# Minibinder design review: a Halomonas CARDB domain-containing protein

The target was a CARDB domain-containing protein from Halomonas, possibly a single domain of a longer chain. The site ran along its C-terminal helical region and onto neighbouring strands.

Target sequence: MNRLLIACSACLLSMSAQADVAVIDASLLPDALGFEVIIENSGDRAVARGYIAARFITPGRAVPWVDSWEQSYHVPGGVEPGDTYALEIDAPGEIQSIKNYEVVPEVIFFSAFDVDGVPLNEDAEVAIEALEADRRETEALLRQLEELKSD

Starting minibinder, 90 residues: SEKREKLKKIMDKLKRKYEKIKDFMDEETKKKFEDAFEKIEDLLENGGEEDDNELIDLMMNYGLMLIDFVESHPNYDPKFVQALQQPDDN

Predicted structure:
């Protein structure tokens, strides 16, 4: 009895602790013209697109070579639930001249959305909330203007 | 007047929203916002009570232009999201 309950509890904790799309690794490609980001889809919807931001650093140095390198991405065919995918992204040209240091991409923002624009991770949810909050604020100002209009 | 003071406060908020995101606009789009603002500002400073409904309509259109731009921008761009979240000076 106690072993079955413990197993069920562990199963429930595992199920409640996941359902997210995350970056699990990033590395510069050998030619340094791009970098590779490994995406793990632990959620229940396929990843279709999103945005990524990376910085390019040398371990042990405080100042990045490139502080923020941002672009959209699209996954042809999507990343199905349970799959891992290697996303290849263009690298900034500035790192081509860095010959005497190890240059490592560090992902600082990664949003993931399904084909319908449903957010699949925390960075995507934060992004949607910011856009919706701005729209709500502007619409509230428009309602205030309508109330001030003479009859 | 109290109504004019409220309109000025609302326009300050709308202008601040534009300022947060104007760097994501091409020059043609920026010019449309700046021209609209110039006309609104003129009515706020030099207009009379008879101009209030026109002023309000222009300000509502300015707000609609902001909504339209935000909806048309590549959604979820992290720099754009960050710009929208900048705190106001007050």
């Amino acid at each position: 009895m106690n072993r079955l309950l413990i197993a069920c509890s562990a199963c429930l904790l595992s199920m409640s602790a996941q359902a997210d799309v995350a970056v699990i690794d990033a590395s510069l490609l050998p030619d340094a013209l791009g970098f590779e980001v490994i995406i793990e889809n632990s959620g229940d919807r396929a990843v279709a697109r999103g945005y990524i931001a990376a910085r390019f650093i040398t371990p042990g140095r405080a100042v990045p070579w490139v502080d923020s390198w941002e672009q959209s991405y699209h996954v042809p065919g999507g990343v199905e639930p349970g799959d891992t995918y290697a996303l290849e992204i263009d690298a900034p040209g500035e790192i081509q001249s860095i010959k005497n240091y190890e240059v490592v991409p560090e992902v600082i923002f990664f949003s993931a959305f399904d084909v319908d624009g449903v957010p699949l991770n925390e960075d995507a949810e934060v992004a949607i909330e910011a856009l919706e909050a701005d729209r709500r604020e502007t619409e509230a100002l428009l309602r205030q203007l309508e109330e001030l209009k003479s009859d | 007047s109290e109504k004019r003071e409220k309109l000025k406060k609302i326009m300050d908020k709308l202008k601040r929203k534009y300022e947060k995101i104007k760097d994501f606009m091409d020059e043609e789009t920026k010019k449309k916002f700046e021209d609209a603002f110039e006309k609104i500002e003129d009515l706020l400073e030099n207009g009379g009570e008879e101009d209030d409904n026109e002023l309000i309509d222009l300000m509502m259109n300015y707000g609609l232009m902001l909504i339209d731009f935000v909806e048309s921008h590549p959604n979820y761009d992290p720099k754009f999201v960050q710009a929208l979240q900048q705190p106001d000076d007050n």

All structures and outcomes here are computed predictions of the interface and its quality, untested by experiment.

Binder helices 1 and 3 enclosed target L141, L142, L145 and L148. Salt bridges joined binder K17 to target D134 and E137, binder D57 to target K149, and binder E71 to target R135. The binder's following loop and helix 4 lay against target A127 and L131 and the strand residues Y51, E70 and F109.

Every change below was made to the binder and compared with the incumbent, the best design at that point.

## 1. L14K/I56M/E71H

L14K/I56M/E71H scored below the starting design. In helix 3, M56 lost target L145, and H71 stayed against target R135 without the salt bridge. K14 brought a charge beside the target's nonpolar L141. Any of these could have contributed.

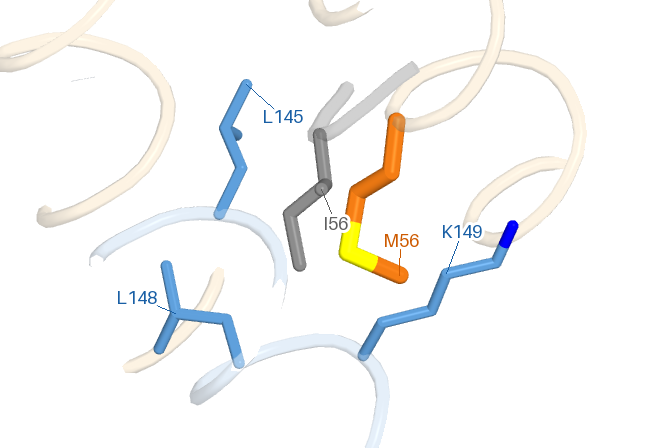
I56M is shown with the old side chain in gray, the new in orange, and target L145, L148 and K149 in blue. Throughout, dashed lines are the polar contacts of just the one model drawn; some don't hold up in repeat predictions, and the text doesn't count them.

## 2. K17N/D77A/L84I

Predicted binding was reduced by K17N/D77A/L84I. In helix 1, N17 replaced the salt bridges with hydrogen bonds to target E137 and T138. A77 left target Y51, and I84 left target L131 and D134. The pose also shifted, making the cause hard to assign.

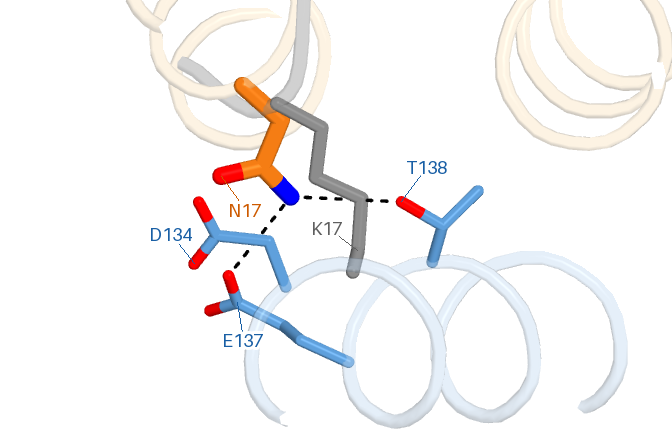
K17N is shown near target D134, E137 and T138, with the old binder laid onto the new pose.

## 3. N53D

N53D left predicted binding essentially unchanged and was not kept. This helix 3 residue still touched target K149 but lost its hydrogen bond to the backbone of target S150, suggesting that the bond mattered little.

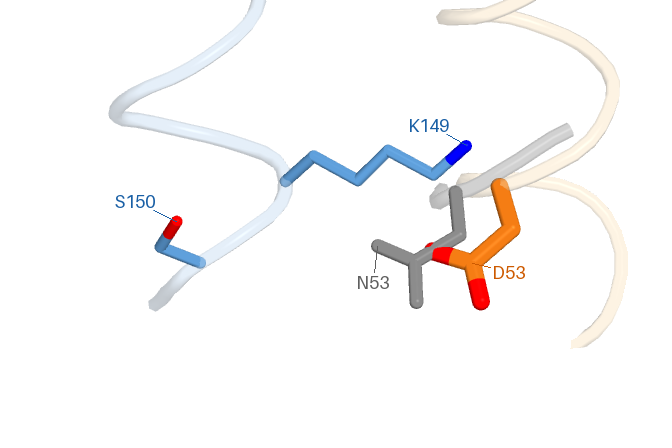
N53D is shown beside target K149 and S150.

## 4. K13L/D57K/V70D

K13L/D57K/V70D scored below the incumbent. L13 preserved the contact with target L141. In helix 3, however, K57 gave up the salt bridge to target K149, and D70 placed an acid near target D134. Poorer charge pairing was a plausible cause, though neither change was tested alone.

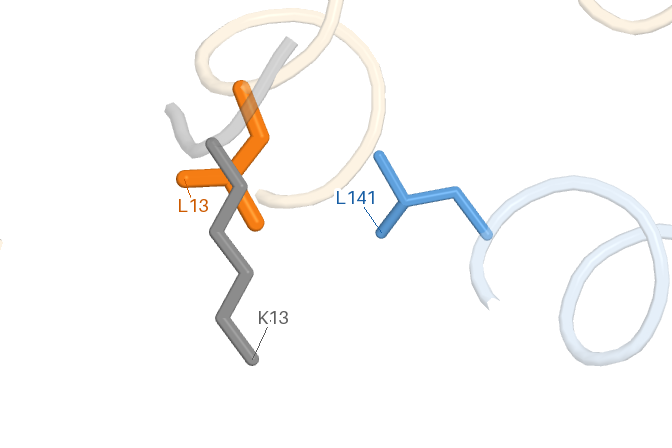
K13L is shown next to target L141.

## 5. L14Q/I56F/L84R

With L14Q/I56F/L84R, predicted binding was reduced. F56 retained target L145, L148 and K149, but Q14 only grazed target L141, and R84 lost target L131 and D134 as the pose moved. Replacing leucines with polar side chains may have loosened hydrophobic packing in both regions.

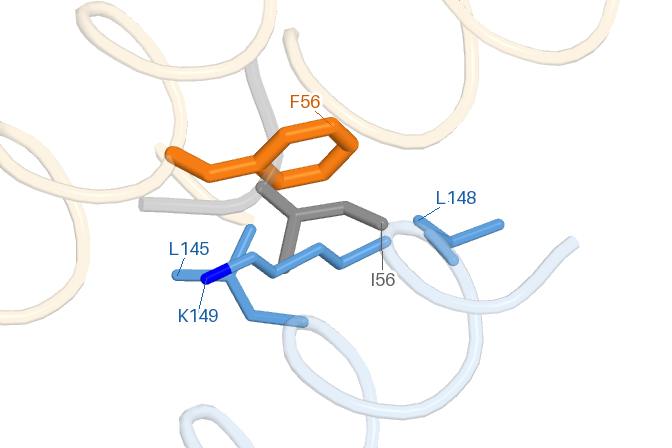
I56F is shown among target L145, L148 and K149.

## 6. N53E

N53E scored level with the incumbent, which stayed in place. Like aspartate, glutamate rested against target K149 without the backbone hydrogen bond to target S150. Neither acid formed a salt bridge with that lysine, perhaps explaining why the added charge brought no gain.

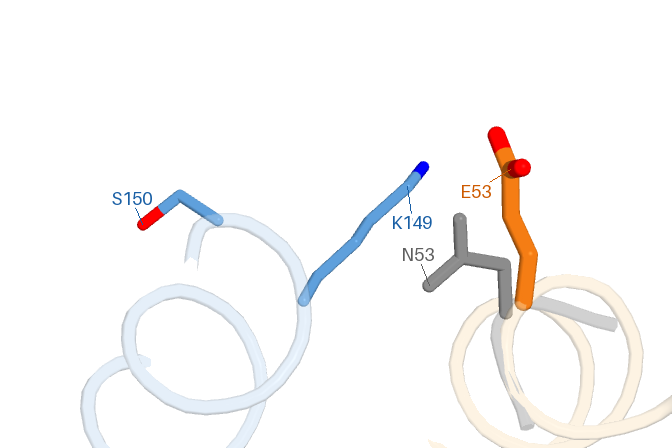
N53E is shown beside target K149 and S150.

## 7. G63Y/N75Q/L84F

G63Y/N75Q/L84F scored below the incumbent. Y63 reached target T138, E139 and L142, F84 added target A130, and Q75 remained peripheral. Meanwhile, binder L64 and I67 lost target L142 and T138, respectively. The new ring on helix 3 may have displaced its neighbours' packing.

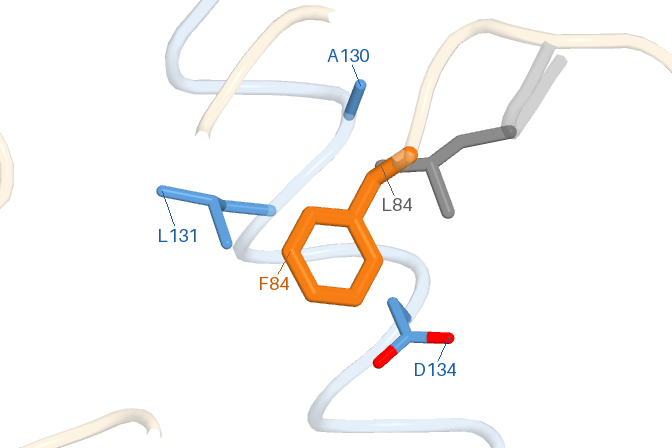
L84F is shown with target A130, L131 and D134.

## 8. K3N/G63Q

K3N/G63Q reduced predicted binding. N3 lost the lysine's hydrogen bonds to target L148 and S150. Q63 bonded to the backbone of target T138, but binder L14 lost target L141 and binder K17 lost target E137. Crowding at position 63 would fit both this step and step 7, although neither isolated it.

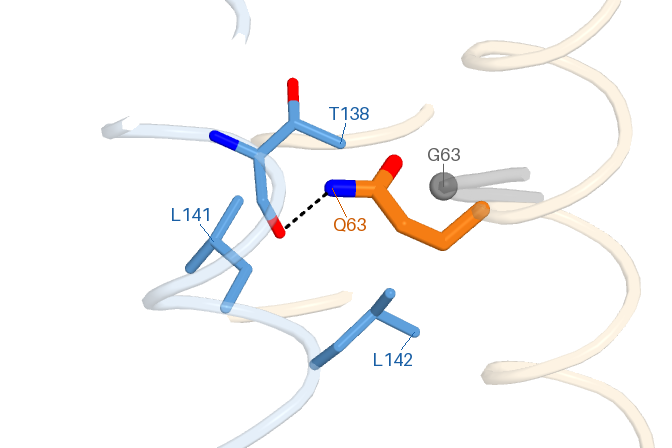
G63Q is shown with target T138, L141 and L142.

## 9. M60I/E71D/N75D

M60I/E71D/N75D scored about the same as the incumbent and was set aside. I60 held target L145 while trading L142 for E146, D71 preserved the salt bridge to target R135, and D75 stayed marginal. A shorter acid appeared adequate at position 71.

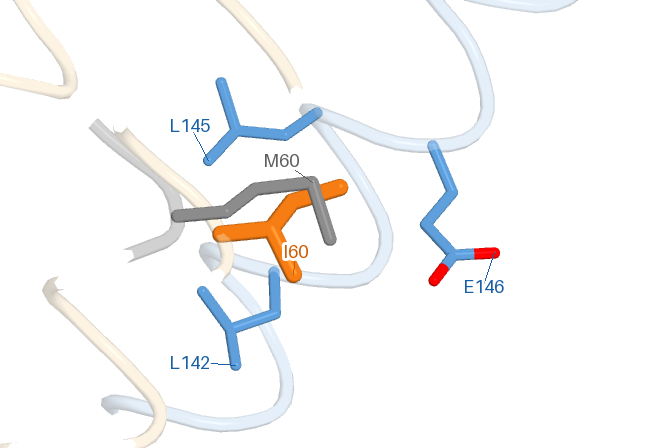
M60I is shown near target L142, L145 and E146.

## 10. D77S

D77S improved predicted binding and became the incumbent. The loop aspartate had sat close to target E70, another acid. Serine kept the contact with target Y51 and probably relieved that repulsion. The backbone of binder K79 now bonded to target E70, while binder I67 and V70 gained contact with target R135 and L131, respectively.

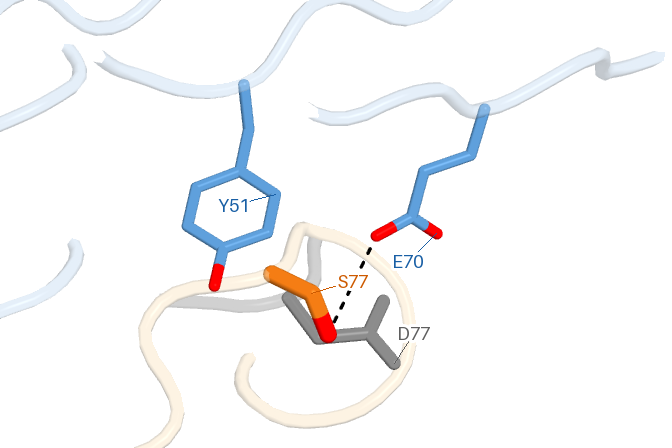
D77S is shown with target Y51 and E70.

## 11. Y76I/P78W/L84Y

Y76I/P78W/L84Y scored below the new incumbent. Binder Y76 had spanned target Y51, F113, A127, I128 and L131, whereas I76 made no lasting contact. W78 added hydrogen bonds to target S68 and E70 but left Y51, and Y84 moved from target L131 and D134 to A130 and A133. The new contacts apparently did not compensate for those lost.

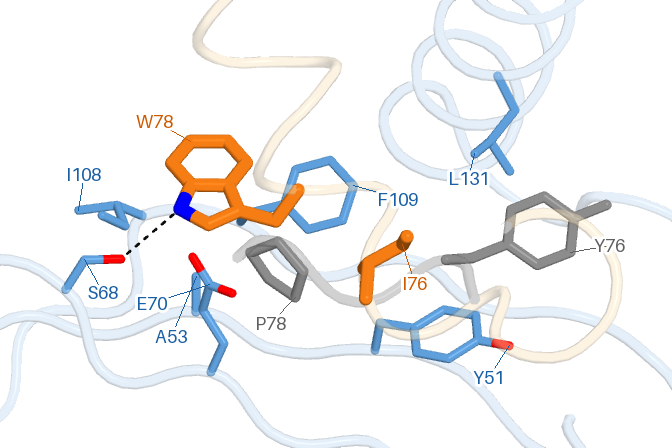
P78W and Y76I are shown with target residues including Y51, S68, E70, F109 and L131.

## 12. K13R/Y76F/V81A

Predicted binding was greatly reduced by K13R/Y76F/V81A. R13 gained a salt bridge to target E137, but F76, lacking the hydroxyl, lost target A127 and L131. A81 still touched target A127 with a smaller side chain. Thinner packing there may have contributed, though the contacts did not fully explain so large a drop.

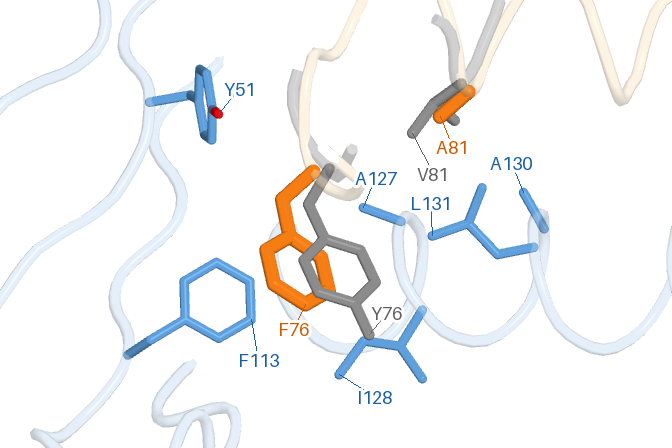
Y76F and V81A are shown with target Y51, F113, A127, I128, A130 and L131.

## 13. N53D/Y62F/K79S

N53D/Y62F/K79S scored above the incumbent and was carried forward with D77S. In helix 4, S79 kept the backbone hydrogen bond to target E70 and added one through its hydroxyl. Position 62 had no stable target contact before or after, and N53D had been neutral earlier. K79S was therefore a plausible but unproven source of the gain, which came despite losing the salt bridge from binder E71 to target R135.

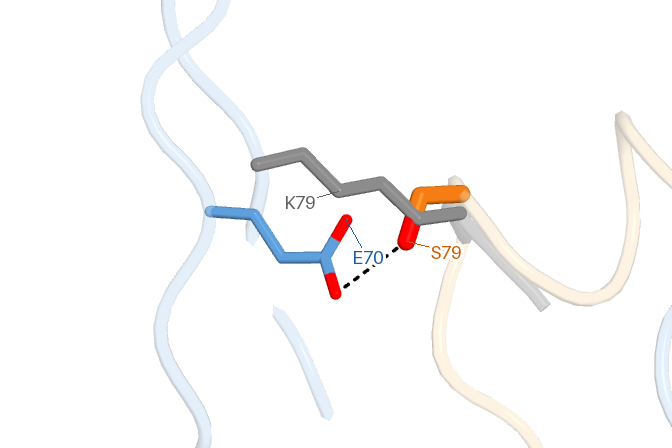
K79S is shown beside target E70.

## 14. M59Q

Predicted binding was about unchanged with M59Q, so the incumbent stood. Glutamine lay against target L145 as methionine had, and binder E71 regained its salt bridge. Glutamine's methylene groups may have supplied enough nonpolar surface at this helix 3 position.

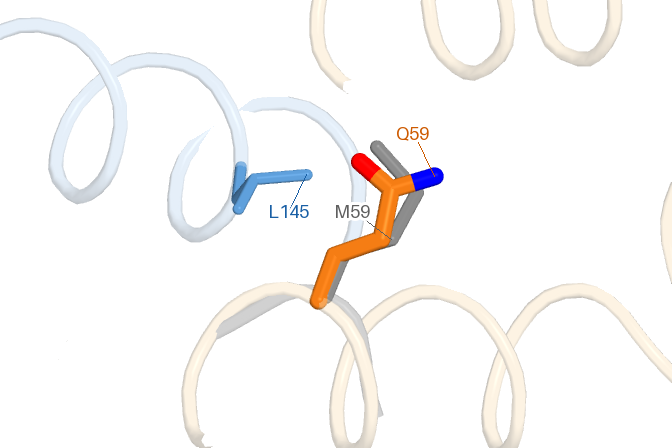
M59Q is shown next to target L145.

## 15. M60L/L84I

M60L/L84I scored below the incumbent. Both residues kept their partners, with L60 adding target L142 and E146 and I84 adding target A130. Binder S77 lost a hydrogen bond it had made to target E70 in the incumbent. The contacts offered no clear explanation, although β-branched isoleucine may have suited helix 4 less well than leucine.

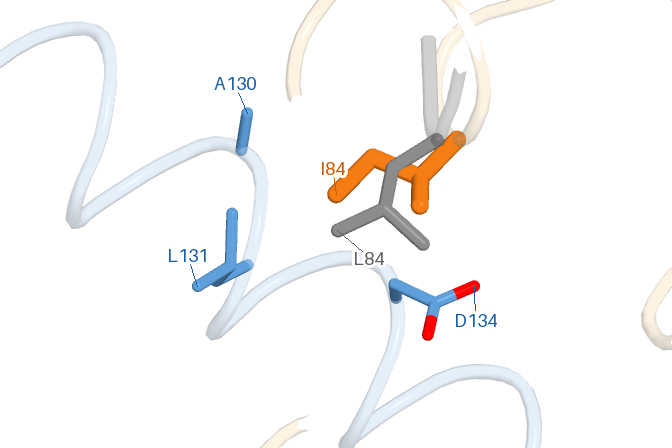
L84I is shown with target A130, L131 and D134.

## 16. V81M

V81M reduced predicted binding. The longer side chain reached beyond target A127 to F109 and A130, while binder P78 lost target Y51 and binder S77 lost its bond to target E70. Methionine may have been too bulky to let the start of helix 4 settle against the strands.

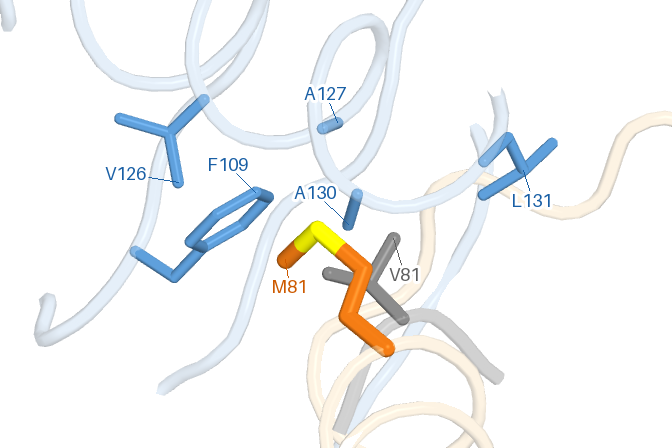
V81M is shown among target F109, V126, A127, A130 and L131.

## 17. M59Q/Y76P

M59Q/Y76P improved predicted binding and was kept. Q59 still touched target L145, and its neutral result in step 14 pointed to Y76P as the difference. P76 retained only target L131 from the tyrosine's broad footprint, but binder N75 now bonded to the backbone of target G50. Binder E71 regained its salt bridge and S77 lost its bond to target E70, as in steps 15 and 16, so neither event alone explained the outcomes. Proline may have held the loop in a more favorable shape.

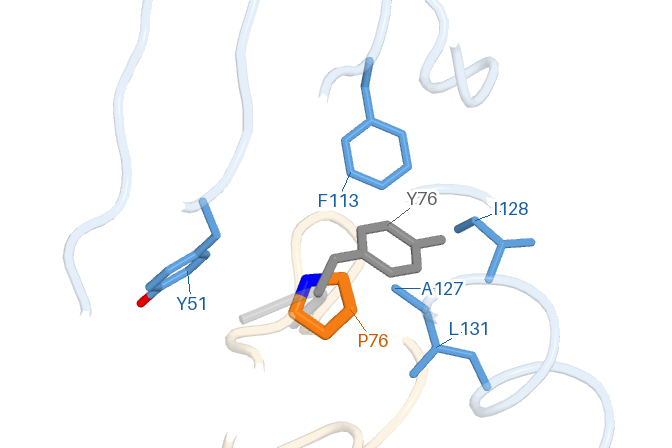
Y76P is shown with target Y51, F113, A127, I128 and L131.

## The resulting design

The best design carried N53D/M59Q/Y62F/Y76P/D77S/K79S. It scored far above the start, and its interface was predicted with confidence.

Final sequence: SEKREKLKKIMDKLKRKYEKIKDFMDEETKKKFEDAFEKIEDLLENGGEEDDDELIDLQMNFGLMLIDFVESHPNPSPSFVQALQQPDDN

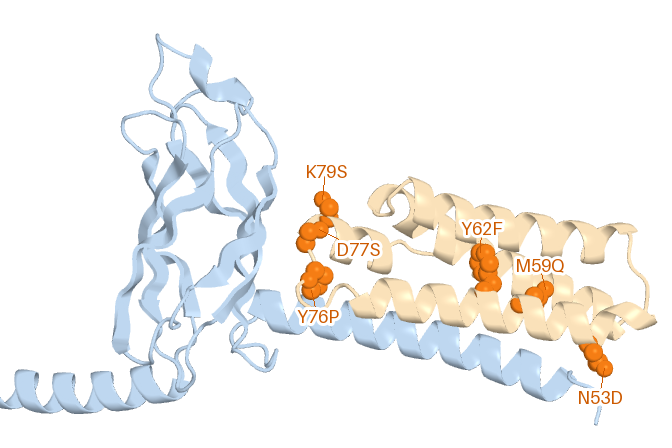
The whole final complex is shown with the target in pale blue, the binder in pale orange, and side chains differing from the start as orange spheres.

## What this target wants from a binder

Along the target's helix, the predictions favored nonpolar packing against L141, L142, L145 and L148, supplied by binder L7, I10, L14, I56, M60 and L64. Complementary charges flanked it: binder K17 opposite target D134 and E137, and binder D57 opposite target K149. An acid at binder position 71 suited target R135, though that bridge came and went. Binder positions 53 and 59 tolerated the polar replacements tried.

Every gain included a change in the binder's loop or early helix 4. There the predictions favored proline at 76 against target L131, and small, neutral serines at 77 and 79 near target E70. Binder P78, F80, V81 and L84 provided the surrounding hydrophobic contacts.

The clearest things to avoid in the binder were aspartate at 77 and methionine at 81. Designs that enlarged G63, made L14 polar, replaced L84, or put isoleucine or phenylalanine at 76 also scored lower, though always alongside other changes. Overall, the predictions appeared to favor compatible charge and loop fit over sheer side-chain contact.